# Designing a minibinder against RuvA: greasy helix, acidic rim

The target here is RuvA, a bacterial protein that helps drive the branch migration of Holliday junctions. The site is awkward because it mixes two chemistries. V169, L173, I201, A202 and F205 offer a greasy surface, but E165, E168 and E198 put negative charge beside it, and K206 and H209 add polar character at another edge. A binder has to cover the grease without stranding charge in it, and still give the acids something to pair with.

Nothing below was ever made or tested at a bench: structures and binding effects alike are computed predictions.

Target sequence: MISRLRGTLVQVTDQYALVENNGLSYEVMIPSGLAMKLKESGHLNAEIVFETIYYIEAGDKKSNEFPRLVGFLDPIDREFFSLWTQVPGLGMKKALKSLVLPIKDIATAIETKDAATLGRLPGVGGRLSEKIIAELHGKTAKFALSKAEEALAVKPRHEVPFADEAMEVLAQLQYTRNEAQRMIQAALKANPKVDRVEDLIALIFKLEHDSGVRVS

Starting binder sequence: QSERLYRLMLRIAAALFGEYGSEELSEAIQRALRNPSPGNIERFERAAEEVLRDAEMDPEDRELFEVGTRFMVRFLRIQARRLRRRRRRR

The starting binder meets the site with two helices. On helix 1, L5, L8, I12 and L16 supply grease while R4 and R11 pair with target acids. On helix 4, V67, F71, F75 and I78 cover the hydrophobic side, with R74 among them. Each design below is compared with the parent, meaning the best design so far.

## 1. Q30F and R34L

Both swaps were on the binder's helix 2, where neither Q30 nor R34 had a steady contact with the target. They replaced a polar and a charged side chain with an aromatic and an aliphatic one.

Q30F with R34L was evaluated for its effect on binding to the target, and the predicted call was neutral. The parent stayed. F30 reached target residues E111 and A141, L34 came only marginally near E111, and the binder's pose shifted, bringing L10 and I29 against L145. The contacts don't explain why these additions bought nothing.

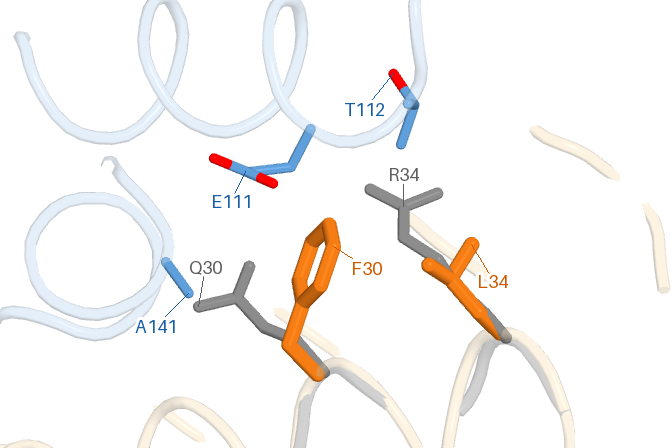
Close-up of Q30F and R34L, old side chains gray and new ones orange, with target residues E111, T112 and A141 in blue and the old binder laid onto the new pose. Throughout, dashed lines are the polar contacts of just the one model drawn; the discussion ignores those that don't recur across predictions.

## 2. L10H and I12K

Both swaps were on helix 1. L10 had no steady target contact, whereas I12 sat against E198 and I201 of the target. One became histidine, the other lysine.

The binder bearing L10H and I12K was predicted to stick to the target far worse than the parent, which was kept. The model could no longer place the binder reliably, so there are no new contacts to read. A likely reason is that K12 put a charge where I12 had offered grease to I201; E198 nearby evidently didn't make up for it.

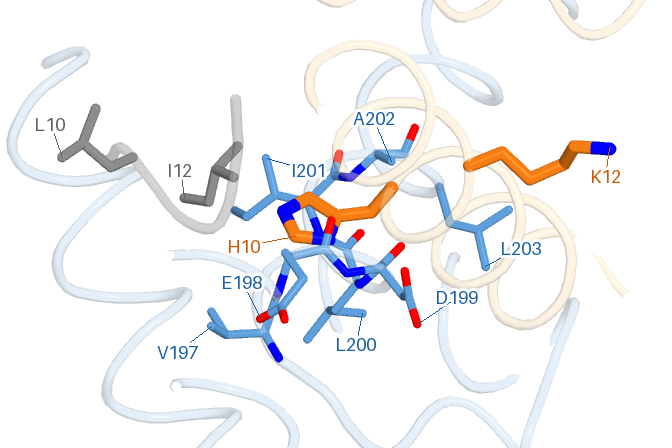
Close-up of I12K and L10H, with target residues V197, E198, D199, L200, I201, A202 and L203 drawn and the variant laid onto the earlier design's pose.

## 3. L8N and R34H

L8, on helix 1, rested on V169 and V197 of the target. R34, on helix 2, touched nothing steadily. The swaps made them asparagine and histidine.

With L8N and R34H in place, the binder was predicted to underperform the parent, which carried on unchanged. Again the pose was too uncertain to yield contacts. The probable culprit is polar N8 facing two valines, though the paired swap means that isn't proven.

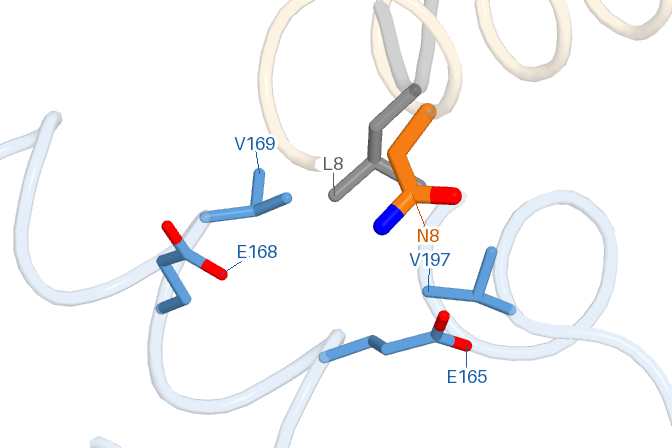
Close-up of L8N, with target residues E165, E168, V169 and V197 drawn.

## 4. L5A, R7Y and L8V

Three helix 1 swaps came together. L5 lay against Q172 and L8 against V169 and V197, while R7 had no steady target contact. L5A and L8V trimmed aliphatic bulk; R7Y replaced a charge with an aromatic ring.

If the binder takes on L5A, R7Y and L8V, its engagement with the target will likely be impaired, so the parent stayed. No dependable pose came out. The smaller side chains at 5 and 8 may have covered less of the surface, but the three effects can't be separated.

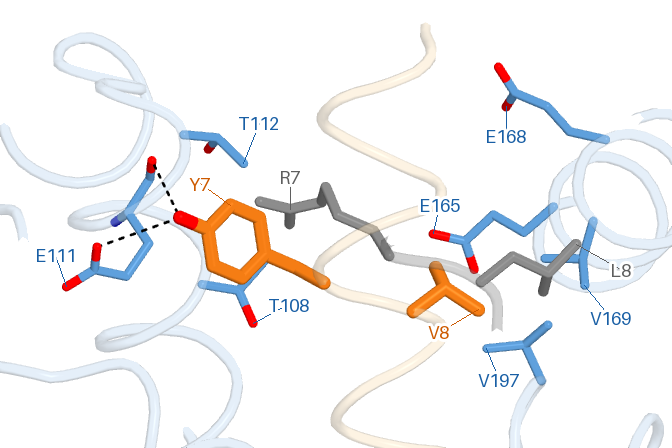
Close-up of L8V and R7Y, with target residues T108, E111, T112, E165, E168, V169 and V197 drawn.

## 5. L5M, L8I and R11I

This design also changed helix 1 three times. L5 touched Q172, L8 touched V169 and V197, and R11 made salt bridges with E165 and E198. The first two swaps kept a hydrophobic side chain; R11I removed a positive charge.

Mutant: L5M, L8I, R11I; predicted classification: affinity-reducing, and by a large margin. The parent was retained, and the variant's pose was unreliable. Losing the charge that answered two glutamates is the most plausible reason, since the other swaps were milder in character.

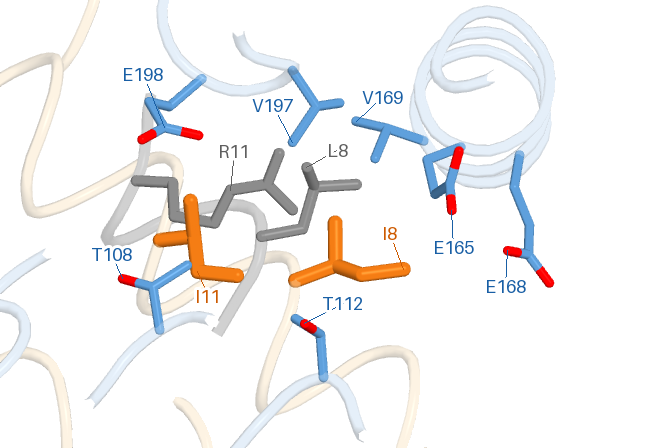
Close-up of R11I and L8I, with target residues T108, T112, E165, E168, V169, V197 and E198 drawn.

## 6. A14G, R82L and R90Q

A14, on helix 1, and R90, at the binder's tail, had no steady target contacts. R82, on helix 4, made a hydrogen bond to Q172. The swaps gave glycine, leucine and glutamine.

Once A14G, R82L and R90Q are made, the binder is predicted to grip the target about as tightly as the parent does. The parent stayed. None of the three new residues held a steady contact, so the R82 hydrogen bond was probably worth little, unless another swap offset its loss.

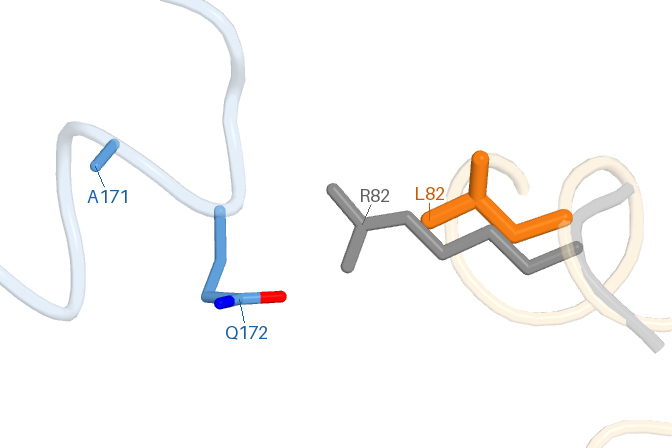
Close-up of R82L, with target residues A171 and Q172 drawn.

## 7. A15V and V67I

A15, on helix 1, sat against E198. V67, on helix 4, met F205, K206 and H209. Both swaps added aliphatic bulk.

A15V with V67I was evaluated for its effect on binding to the target, and the predicted call was favorable. This design became the new parent. V15 still touched E198, and I67 kept F205 and H209 but not K206. Elsewhere, R11 lost its salt bridge with E165 while lying closer along E198, and E63 gained a hydrogen bond to H209. The extra bulk may have filled the interface better, but the pair doesn't show which swap mattered.

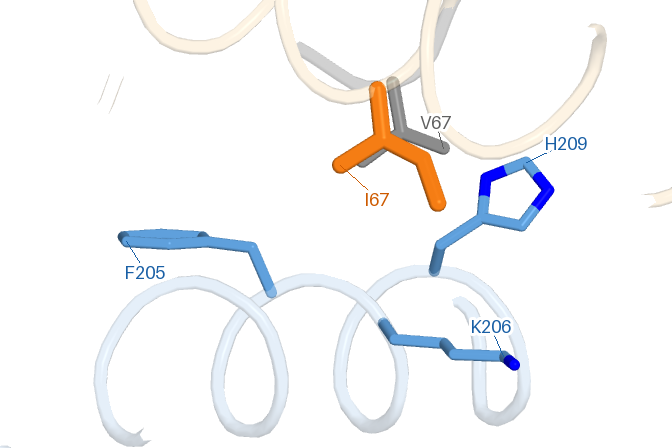
Close-up of V67I, with target residues F205, K206 and H209 drawn and the old binder laid onto the new pose.

## 8. I12K and I78E

I12 now touched V169, E198 and I201. I78, on helix 4, rested on L173 and Q174. Both isoleucines were swapped for charged residues, one positive and one negative.

The binder bearing I12K and I78E was predicted to stick to the target far worse than the parent, which remained in place. No trustworthy pose survived. Charge replacing grease at two contact points is the likely reason, and it agrees with the earlier design carrying I12K.

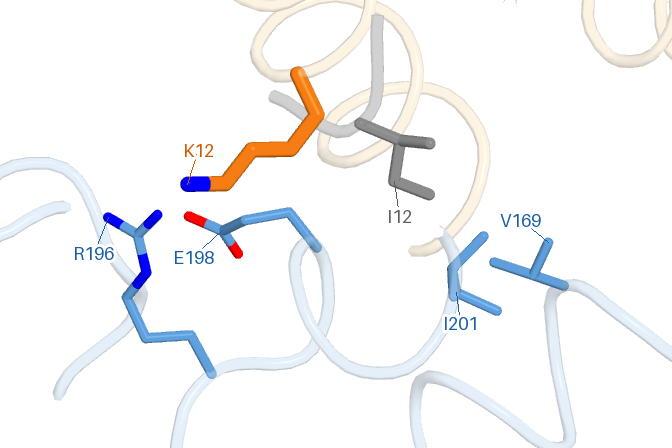
Close-up of I12K, with target residues V169, R196, E198 and I201 drawn and the variant laid onto the earlier design's pose.

## 9. L16V and R74V

L16, on helix 1, covered A202. R74, on helix 4, did several jobs: it lay against L173 and Y175, and its side chain hydrogen-bonded to Y175 and to the backbone of L173. Both became valine.

With L16V and R74V in place, the binder was predicted to underperform the parent, which was kept. V16 had only a weak touch on A202, and V74 kept L173 alone. F71 lost V169 and I201, and E63 lost its hydrogen bond to H209; R11 regaining its salt bridge with E165 didn't compensate. Valine is shorter than either original and can't replace arginine's hydrogen bonds, which probably explains much of the loss.

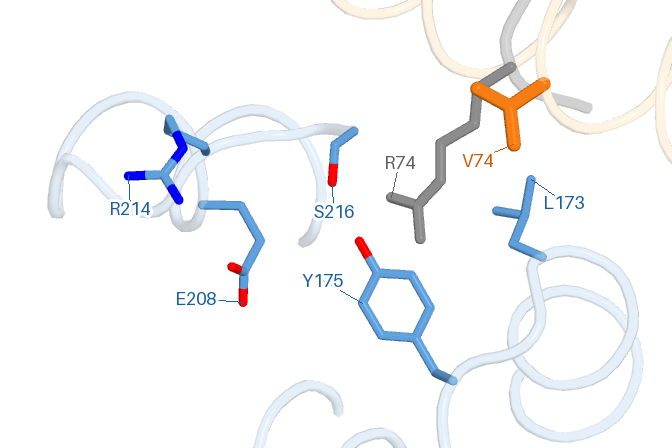
Close-up of R74V, with target residues L173, Y175, E208, R214 and S216 drawn.

## 10. R11H and R74A

R11 paired with E198 through a salt bridge and close packing. R74 held L173 and Y175 as before. The swaps put histidine at 11 and alanine at 74.

If the binder takes on R11H and R74A, its engagement with the target will likely be severely impaired. The parent stayed, and the new pose couldn't be trusted. Histidine is shorter than arginine and often uncharged, and alanine offers no hydrogen bond, so both sites probably lost something, in unknown shares.

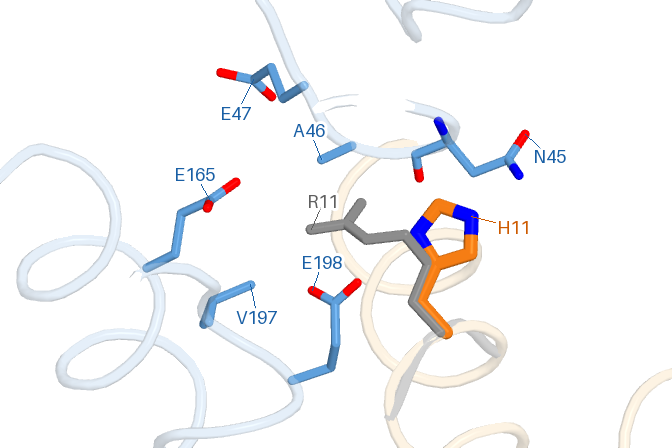
Close-up of R11H, with target residues N45, A46, E47, E165, V197 and E198 drawn and the variant laid onto the earlier design's pose.

## 11. E23P and R70P

E23, on helix 2, had no steady target contact. R70, on helix 4, hydrogen-bonded to H209. Both became proline, a residue that usually disturbs helices.

Mutant: E23P, R70P; predicted classification: affinity-neutral. The parent was retained. P70 made no steady contact, and E63 also let go of H209. Polar contacts to H209 therefore seem dispensable here, although a neutral call for proline within a helix deserves some suspicion.

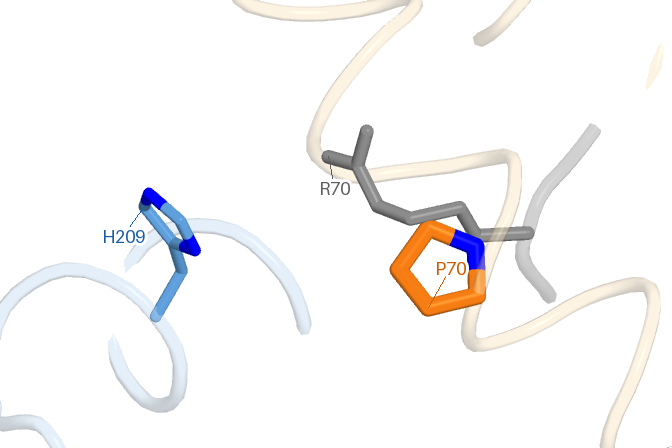
Close-up of R70P, with target residue H209 drawn.

## 12. R4N and I12Q

R4, on helix 1, made salt bridges with E165 and E168. I12 still covered V169, E198 and I201. The swaps removed the charge at 4 and made position 12 polar.

Once R4N and I12Q are made, the binder is predicted to grip the target far more loosely than the parent does. The parent stayed, and no pose was firm enough to interpret. Q12 carries no charge, so polarity alone may be a poor match at that position, while losing R4's charge may have added to the damage.

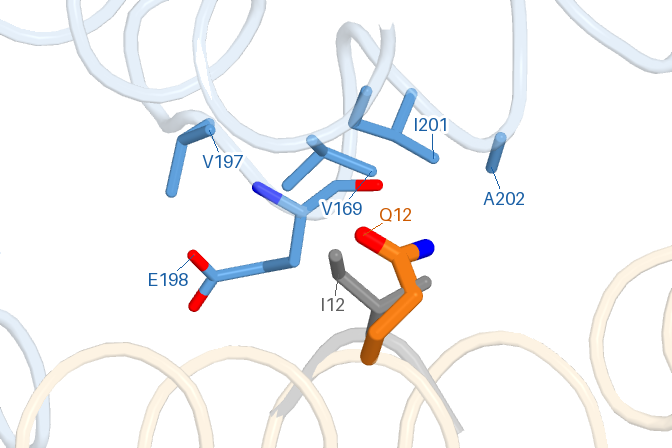
Close-up of I12Q, with target residues V169, V197, E198, I201 and A202 drawn and the variant laid onto the earlier design's pose.

## 13. Q1M, L5M and E63I

Q1, at the binder's start, touched nothing steadily. L5 rested on Q172. E63, on helix 4, contacted and hydrogen-bonded to H209 but also sat near D210, a like charge. The swaps gave two methionines and an isoleucine.

Q1M, L5M and E63I were evaluated together for their effect on binding to the target, and the predicted call was favorable. This design became the new parent. M5 reached E168 and V169 as well as Q172, and I63 stayed against H209. The longer reach of methionine and the removal of a repulsive charge both fit the gain, but neither can be credited alone.

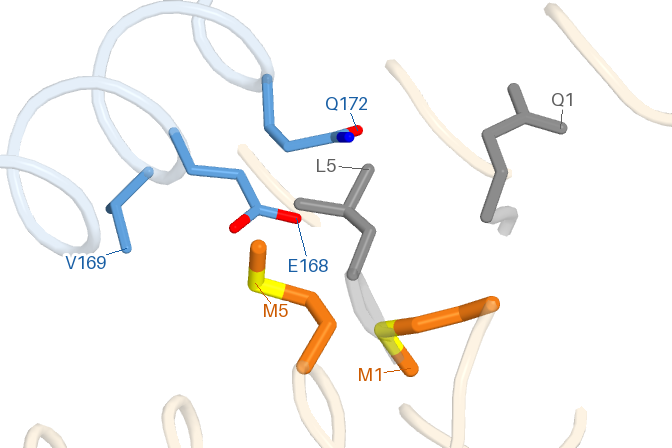
Close-up of L5M and Q1M, with target residues E168, V169 and Q172 drawn.

## 14. E42R and M72F

E42, on helix 3, and M72, on helix 4, had no steady contact with the target. One swap reversed a charge; the other brought in an aromatic ring.

The binder bearing E42R and M72F was predicted to stick to the target as well as the parent, which was kept. Neither new residue reached the target, though M9 picked up V169. Positions facing away from the site would be expected to matter little.

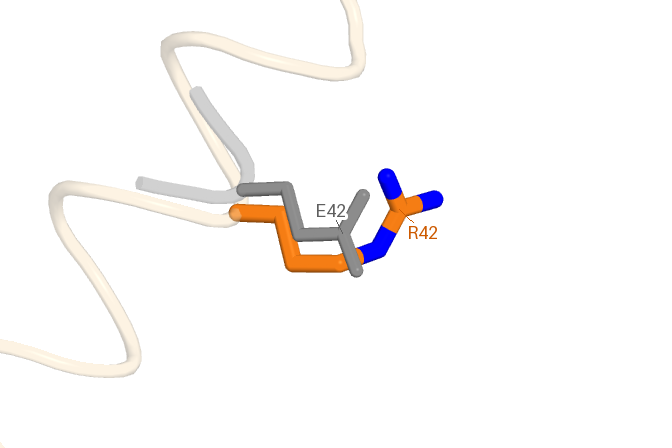
Close-up of E42R, with no target residue close enough to be drawn.

## 15. L8Q, I12H and F75H

All three residues were hydrophobic contacts. L8 met V169 and V197, I12 met V169, E198 and I201, and F75, on helix 4, met Q172 and L173. The swaps made them glutamine, histidine and histidine.

With L8Q, I12H and F75H in place, the binder was predicted to underperform the parent by a wide margin, and the parent stayed. The pose was again unreliable. Three polar replacements on a greasy surface give a reasonable explanation, without ranking the three.

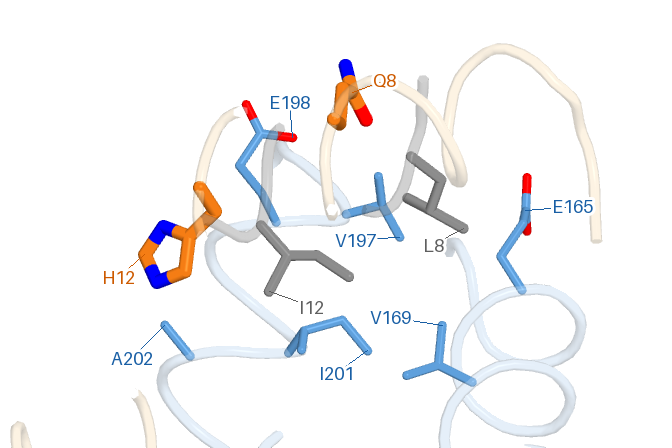
Close-up of I12H and L8Q, with target residues E165, V169, V197, E198, I201 and A202 drawn.

## The best design and what this target wants

The best design was the parent from design 13, carrying A15V, V67I, Q1M, L5M and E63I. It was predicted to bind far better than the start.

Best binder sequence: MSERMYRLMLRIAAVLFGEYGSEELSEAIQRALRNPSPGNIERFERAAEEVLRDAEMDPEDRILFEIGTRFMVRFLRIQARRLRRRRRRR

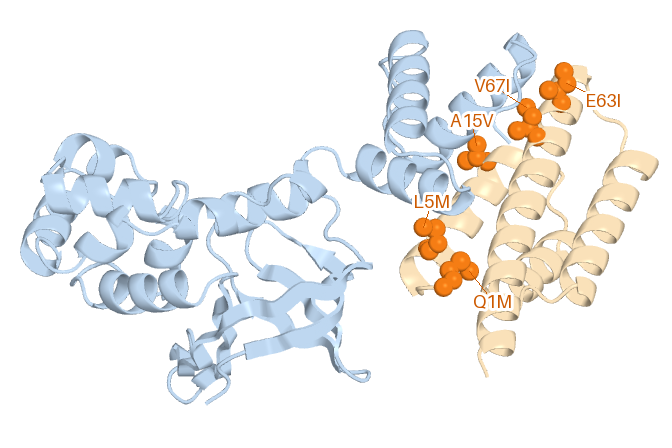
The whole final complex, target pale blue and binder pale orange, with side chains that differ from the start shown as orange spheres.

The predictions favor a greasy helix 1 with positive charge at its edges. Position 12 is the clearest case: lysine, glutamine and histidine all came with large predicted losses, in different company, so keep isoleucine against V169 and I201. Position 8 also seems to want leucine, since every design that changed it fared worse, though always with other swaps. Methionine at 5 appeared in both a losing and a winning design, so its value depends on the company it keeps.

Arginine looks right at 11, facing E198, and probably at 4, facing E168. On helix 4, keep R74 for L173 and Y175, and hydrophobic side chains at 67, 71, 75 and 78 for F205, L173 and their neighbors; 71 was never varied, and 75 and 78 were changed only alongside I12. Aliphatic bulk at 15, 63 and 67 is favored, but only as part of winning groups. The hydrogen bonds from R70 and R82 look expendable. Above all, avoid placing polar or charged side chains against the V169 and I201 surface, or removing the arginines that answer the glutamates.